# Nanobody recognition of a phage tail assembly protein

The target was a phage tail assembly protein from Pseudomonadota, possibly a single domain of it. Its binding site was a largely helical surface with adjoining loops.

Target sequence: MSQPEEKTIKLRKPVKLGSGETEVVYDSLNLREPTAGELDKAMSASSNIGIGIMLIHLISGVPKAAVEKLSQRDFTEANEYLGGFTDDGPTAAEQ

Starting nanobody: DVQLVESGGGLVQPGGSLRLSCAASGFSSSTGIRGWFRQAPGKEREFIGAINLLTGNTYYADSEQGRFTISRDNSKNTLYLQMNSLRPEDTAVYYCAKFKALFATNFDPDTVDYWGQGTLVTVSS

Structure prediction before any mutation:
């Protein structure tokens, strides 16, 4: 089954930043294949989980502080989608 | 077509060494997580270790205590497991694995996307 080029993950546990009138709620992640630049920038993080957090932040546009609050199941779903770009995709000759 | 093919298994005496190979086809040689599991008779598959191909970071199960080393040759899209100081309890079928996540948080067998066919290692005098 082919890897979708884009995916919107609806969060099982929406993430809230701020409080009161300044509260912002994030209930989904919009993901796609990372660019080389995004992979490079994400590698600056000090841990394997930290790299994943940075990459999701860079791709989805969701603030890093919100990504840090993702439930484990939501974080895993995002990482598994991104992991689907590790197979060889079709070339122009194969399309 | 995607494929993982292990080789290098065989019979070795206690205290000996053996190097296993896992040739990959249909997978990127520069990203993702690949690793090794083993399954002794009557036991469940046991995690040995993994490498993140992007960062080069390696992870080992605590039980290995520095006897096993994972390395790779990106030009051949091949993962290696160097096993030293082998003991009879290391007798098992050794499996290469490619994990689902780009940056995995655990190494349970349920997080594996693709398995190789396995290669038998027998350690006995």
């Amino acid at each position: 089954m082919s890897q979708p080029e884009e995916k919107t993950i609806k969060l099982r546990k929406p993430v809230k930043l701020g409080s009161g009138e300044t509260e912002v709620v994030y209930d989904s992640l919009n993901l796609r294949e990372p660019t080389a630049g995004e992979l490079d920038k994400a590698m600056s993080a000090s841990s394997n989980i930290g790299i994943g957090i940075m990459l999701i932040h860079l791709i989805s546009g969701v603030p890093k502080a919100a990504v840090e609050k993702l439930s484990q199941r939501d974080f895993t779903e995002a990482n598994e989608y991104l992991g689907g770009f590790t197979d060889d995709g079709p070339t122009a000759a194969e399309q | 077509d995607v494929q993982l093919v292990e080789s290098g298994g065989g019979l070795v005496q206690p205290g000996g060494s053996l190097r296993l190979s896992c040739a990959a086809s249909g997978f990127s040689s520069s990203t993702g997580i690949r690793g090794w599991f083993r399954q002794a008779p009557g036991k469940e598959r046991e995690f040995i270790g993994a490498i993140n191909l992007l960062t080069g970071n390696t992870y080992y199960a605590d039980s290995e205590q520095g006897r096993f080393t994972i390395s790779r040759d990106n030009s051949k899209n091949t993962l290696y497991l160097q096993m030293n100081s082998l003991r009879p309890e290391d007798t098992a079928v050794y499996y290469c694995a490619k994990f689902k996540a780009l940056f995995a948080t655990n190494f349970d067998p349920d997080t594996v996307d693709y398995w190789g066919q396995g290669t038998l290692v027998t350690v006995s005098s």

All structures and effects described here were computed, and none was confirmed by experiment. Numbering is sequential along each chain.

In the starting model, the binder's CDR1 lay along target T86, D87 and D88, and CDR2 met target M43 and N48. CDR3 covered the target's nonpolar I51, G52 and L55 and the helical stretch from F75 to T86. Each step altered the parent sequence, meaning the best binder so far, and only improvements were carried forward.

## Step 1: K98→Y

Adding K98→Y to the binder was predicted to make binding much weaker. This CDR3 lysine had hydrogen-bonded to target T86 and the backbone of target G83, whereas the variant could not be placed reliably. A rigid ring probably could not replace the flexible, charged donor.

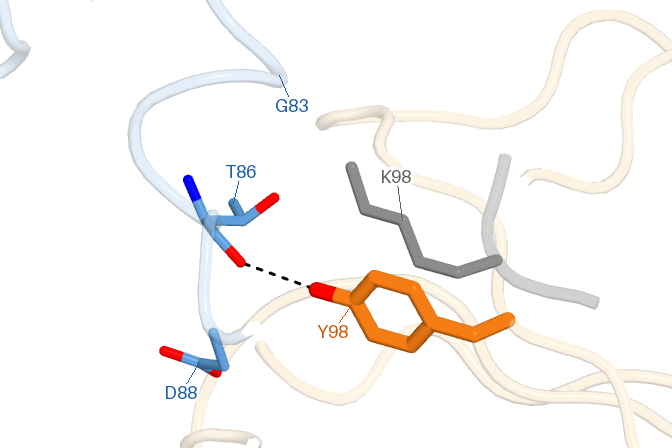
K98→Y beside target G83, T86 and D88, with the old side chain gray, the new one orange and target residues blue. Dashes in these pictures mark polar contacts in a single prediction; the text follows the consensus of the predictions, so the two can differ.

## Step 2: T31→N

The T31→N variant had about the same predicted affinity as the parent sequence. In CDR1, threonine had brushed target T86, and asparagine brushed target L39 as well. Both small polar residues seemed to contribute little.

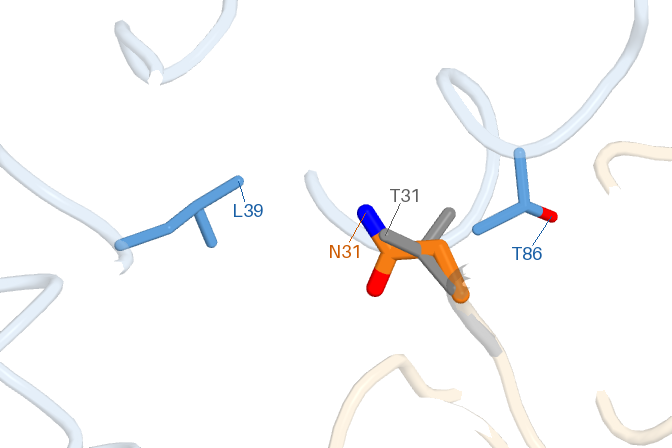
T31→N near target L39 and T86.

## Step 3: K98→Y and F103→N

With K98→Y and F103→N applied, predicted binding was greatly reduced. In CDR3, F103 had rested against target I51, G52 and L55, but no credible complex now emerged. K98→Y had done the same alone, so the cost of losing the ring could not be judged.

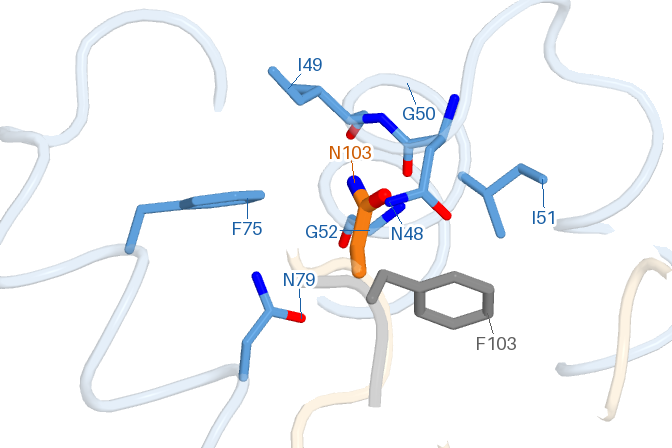
F103→N laid onto the parent's pose, near target I51, G52 and F75.

## Step 4: L54→V and A101→N

Modelled binding under L54→V and A101→N was severely impaired. L54 in CDR2 had contacted target M43, and A101 in CDR3 had sat against target N79. The variant's position was uncertain. Valine may have fallen short, or asparagine may have crowded the helix.

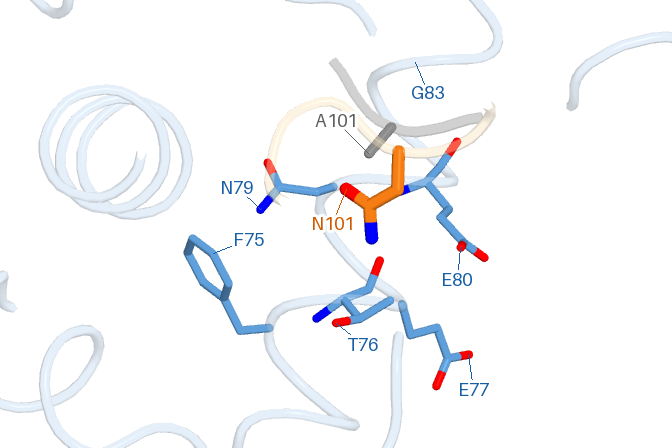
A101→N laid onto the parent's pose, beside target N79, E80 and G83.

## Step 5: A101→G

Taken on its own, A101→G appeared neutral for predicted binding. Packing against target N79 gave way to light contact with target N79, E80 and G83, suggesting that the methyl group was dispensable.

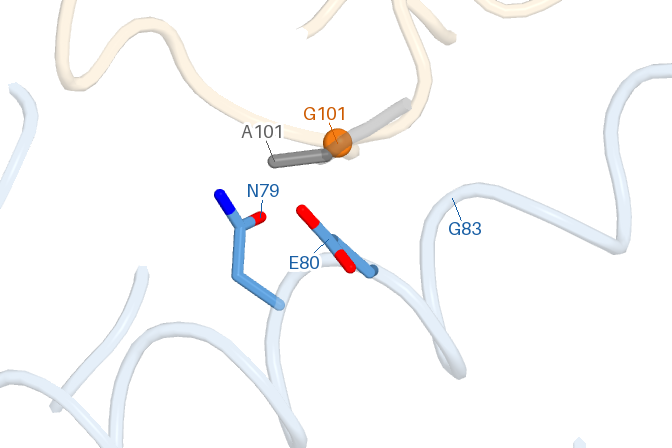
A101→G beside target N79, E80 and G83.

## Step 6: K100→H and F103→Y

Together, K100→H and F103→Y sharply weakened computed binding. K100 in CDR3 had lain against target E80, and F103 against the nonpolar patch; the variant found no dependable fit. Losing positive charge beside a glutamate or burying a hydroxyl could each have been responsible.

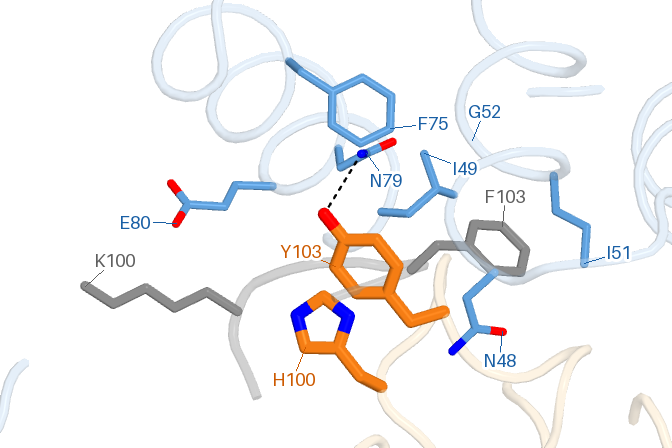
F103→Y and K100→H with target I51, G52, F75, N79 and E80.

## Step 7: G26→Y and Y59→N

Adding G26→Y and Y59→N was expected to make binding tighter, and both entered the parent sequence. Position 26 in CDR1 kept its backbone hydrogen bond to target D88, while position 59 in CDR2 loosened its contact with target N48. Binder K98 gained a salt bridge to target D87, a possible source of the gain, though neither change could be credited separately.

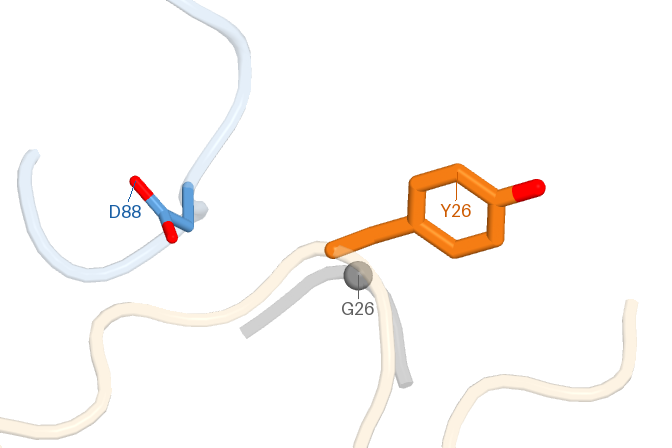
G26→Y next to target D88.

## Step 8: D113→A

The D113→A variant showed a predicted affinity gain and became the parent sequence. This CDR3 aspartate had sat near the likewise negative target D87. Alanine made no lasting contact, but binder Y114 now packed against and hydrogen-bonded to target D87. Relief of charge repulsion was the likely explanation.

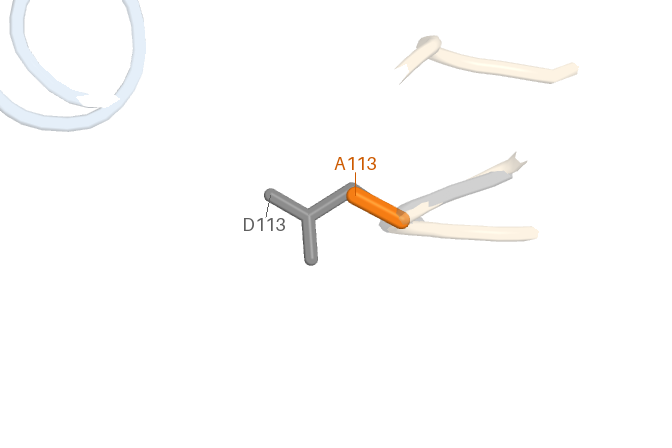
D113→A, with no target residue close enough to be drawn.

## Step 9: G32→A

With G32→A applied, binding was predicted to fall steeply. Either residue only grazed target T86, yet binder F27 lost its packing against target D87, and binder S28 lost both packing and its backbone hydrogen bond with target T86. Glycine may have allowed a CDR1 conformation that alanine disfavored.

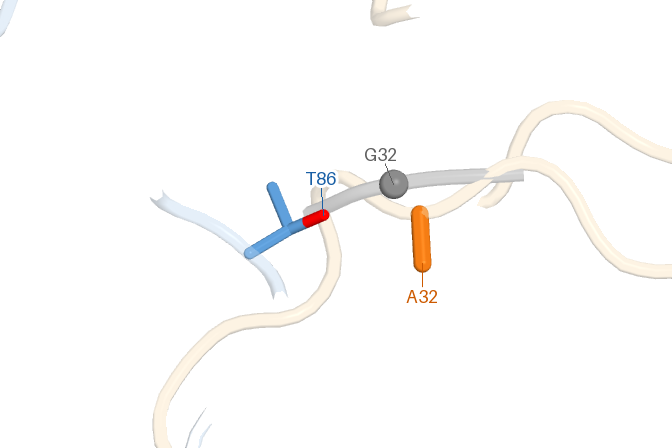
G32→A near target T86.

## Step 10: L102→G

Computed binding under L102→G was badly impaired. This CDR3 leucine had packed against target L82 while its backbone hydrogen-bonded to target N79. Glycine yielded no trustworthy complex, presumably because it removed a hydrophobic anchor and loosened the loop.

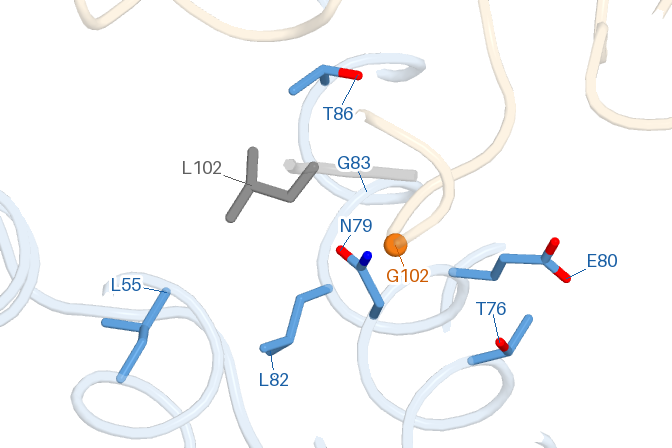
L102→G laid onto the parent's pose, near target N79, L82 and G83.

## Step 11: N59→H

By itself, N59→H appeared to leave predicted binding about the same. Asparagine had only skimmed target N48, and histidine made no persistent contact, so little seemed to be at stake.

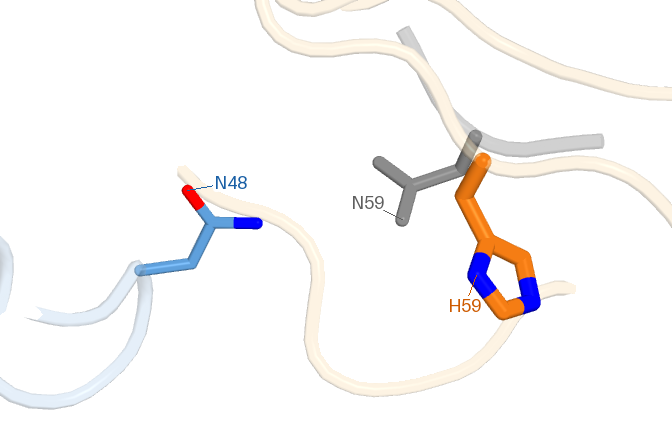
N59→H near target N48.

## Step 12: S28→R and K100→Y

The pair S28→R and K100→Y greatly weakened modelled binding. S28 had fitted against target T86, backbone bonded to backbone, and K100 had met target E80. No reliable arrangement remained. Arginine may have been too bulky, or tyrosine a poor substitute for lysine beside an acid.

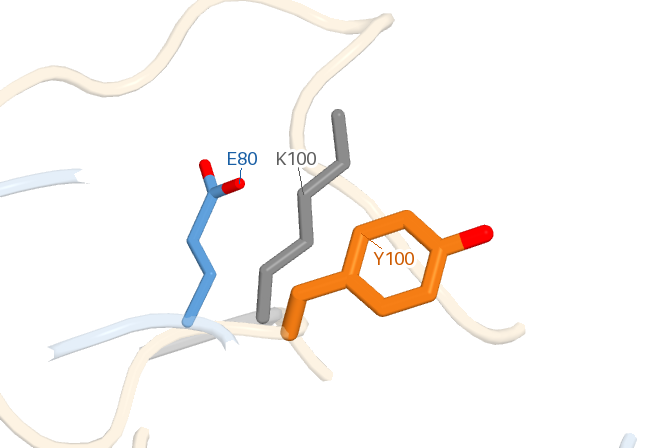
K100→Y beside target E80.

## Step 13: Y26→G and T55→A

Adding Y26→G and T55→A was expected to make binding far weaker. Y26 by now lay loosely over target D87, D88, G89 and E94, and glycine restored the backbone bond to target D88. In CDR2, A55 brushed target N48 as well as the M43 and I51 that threonine had touched. Binder K98 traded packing against target T86 for a hydrogen bond to target G83. These modest shifts did not explain so large a loss.

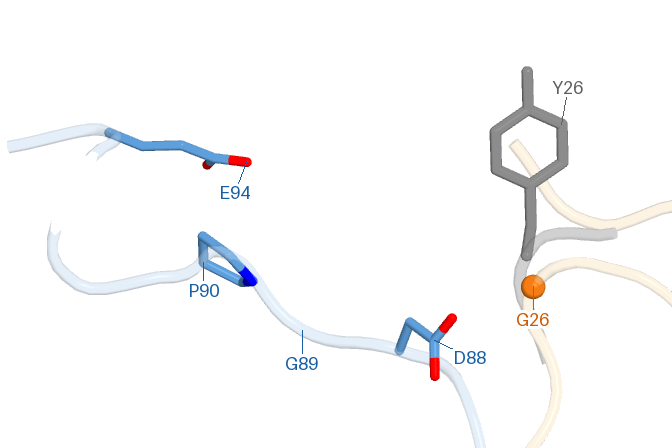
Y26→G with target D88, G89, P90 and E94.

## Step 14: Y26→I

The Y26→I variant showed a predicted affinity loss. Of tyrosine's glancing contacts, isoleucine retained only the one with target D88. The longer aromatic side chain may have covered this target loop better.

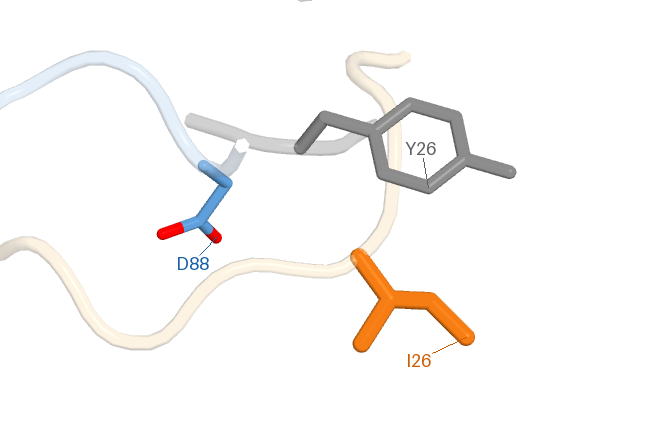
Y26→I near target D88, with the parent laid onto the new pose.

## Step 15: F103→W

With F103→W applied, predicted binding was enhanced, and the change joined the parent sequence. Phenylalanine had packed against target I51 and L55, whereas tryptophan engaged target G52, L55, I56, F75, N79 and L82. The backbone hydrogen bond to target N79 survived, although binder A101 stopped packing there. The larger ring apparently filled this mostly hydrophobic patch more completely.

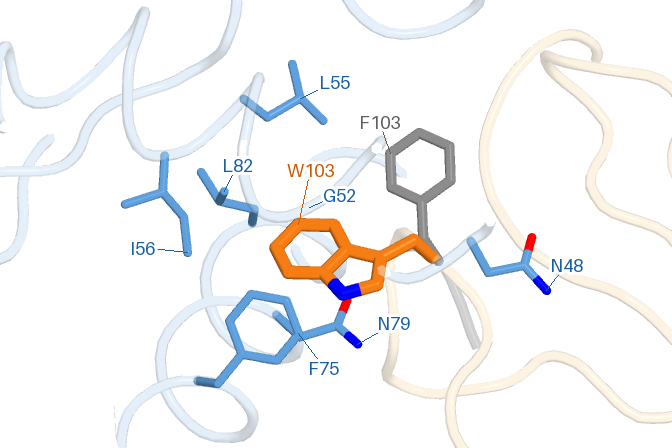
F103→W among target G52, L55, I56, F75, N79 and L82.

## Step 16: T31→A and W103→N

Modelled binding under T31→A and W103→N was heavily impaired. A31 lost only a faint contact with target L39. N103 left tryptophan's site for target N48 and I51, and binder L102 lost a backbone hydrogen bond to target N79, despite new packing by binder A101 and L102. The missing ring was the likelier cause, but it was not tested alone.

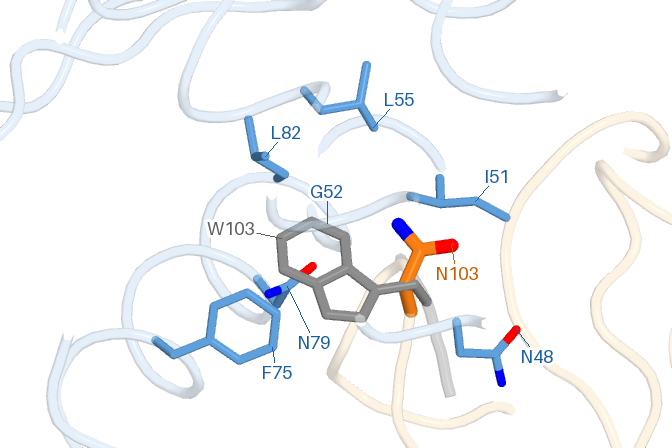
W103→N with target N48, I51, L55, F75 and N79.

## Step 17: T31→L

Taken on its own, T31→L appeared to disfavor predicted binding strongly. Leucine packed against target L39, which threonine had merely brushed, and binder L102 gained packing against target G83. These added contacts left the loss unexplained.

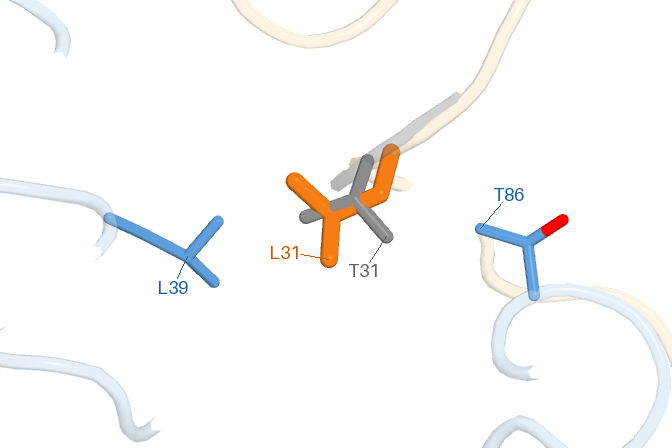
T31→L beside target L39 and T86.

## The best design and what the target favors

The best variant came from step 15. It carried G26→Y, Y59→N, F103→W and D113→A, and was predicted to bind far better than the start.

Final nanobody: DVQLVESGGGLVQPGGSLRLSCAASYFSSSTGIRGWFRQAPGKEREFIGAINLLTGNTNYADSEQGRFTISRDNSKNTLYLQMNSLRPEDTAVYYCAKFKALWATNFDPDTVAYWGQGTLVTVSS

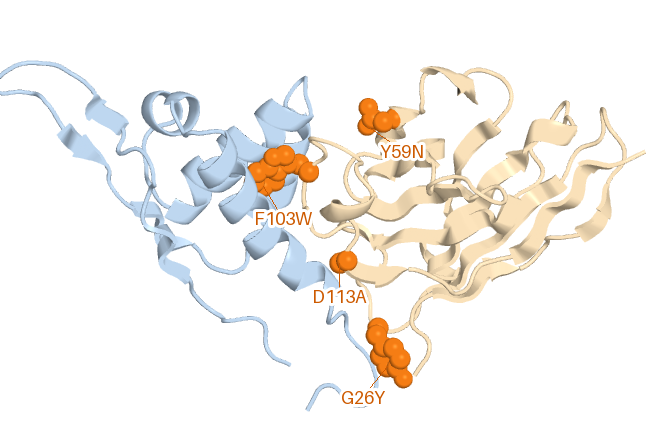
The final complex, with the target pale blue, the binder pale orange and side chains that differ from the start as orange spheres.

The predictions favored an interface led by the binder's CDR3. Its hydrophobic center was tryptophan at 103, against target L55, I56, F75 and L82, with leucine at 102 beside it and both backbones bonded to target N79. The target's acidic residues suited lysine at 98 near D87, an uncharged residue at 113 and probably lysine at 100 near E80, although that lysine was never changed alone.

Around this center, the models preferred tyrosine to isoleucine at binder position 26, and glycine to alanine at 32. Binder S28 held target T86, and binder L54 met target L39 and M43. Glycine at 101, histidine at 59 and asparagine at 31 were tolerated without benefit. The predictions argued against negative charge near target D87, tyrosine at 98, glycine at 102, leucine at 31 and, less certainly, a small polar residue at 103.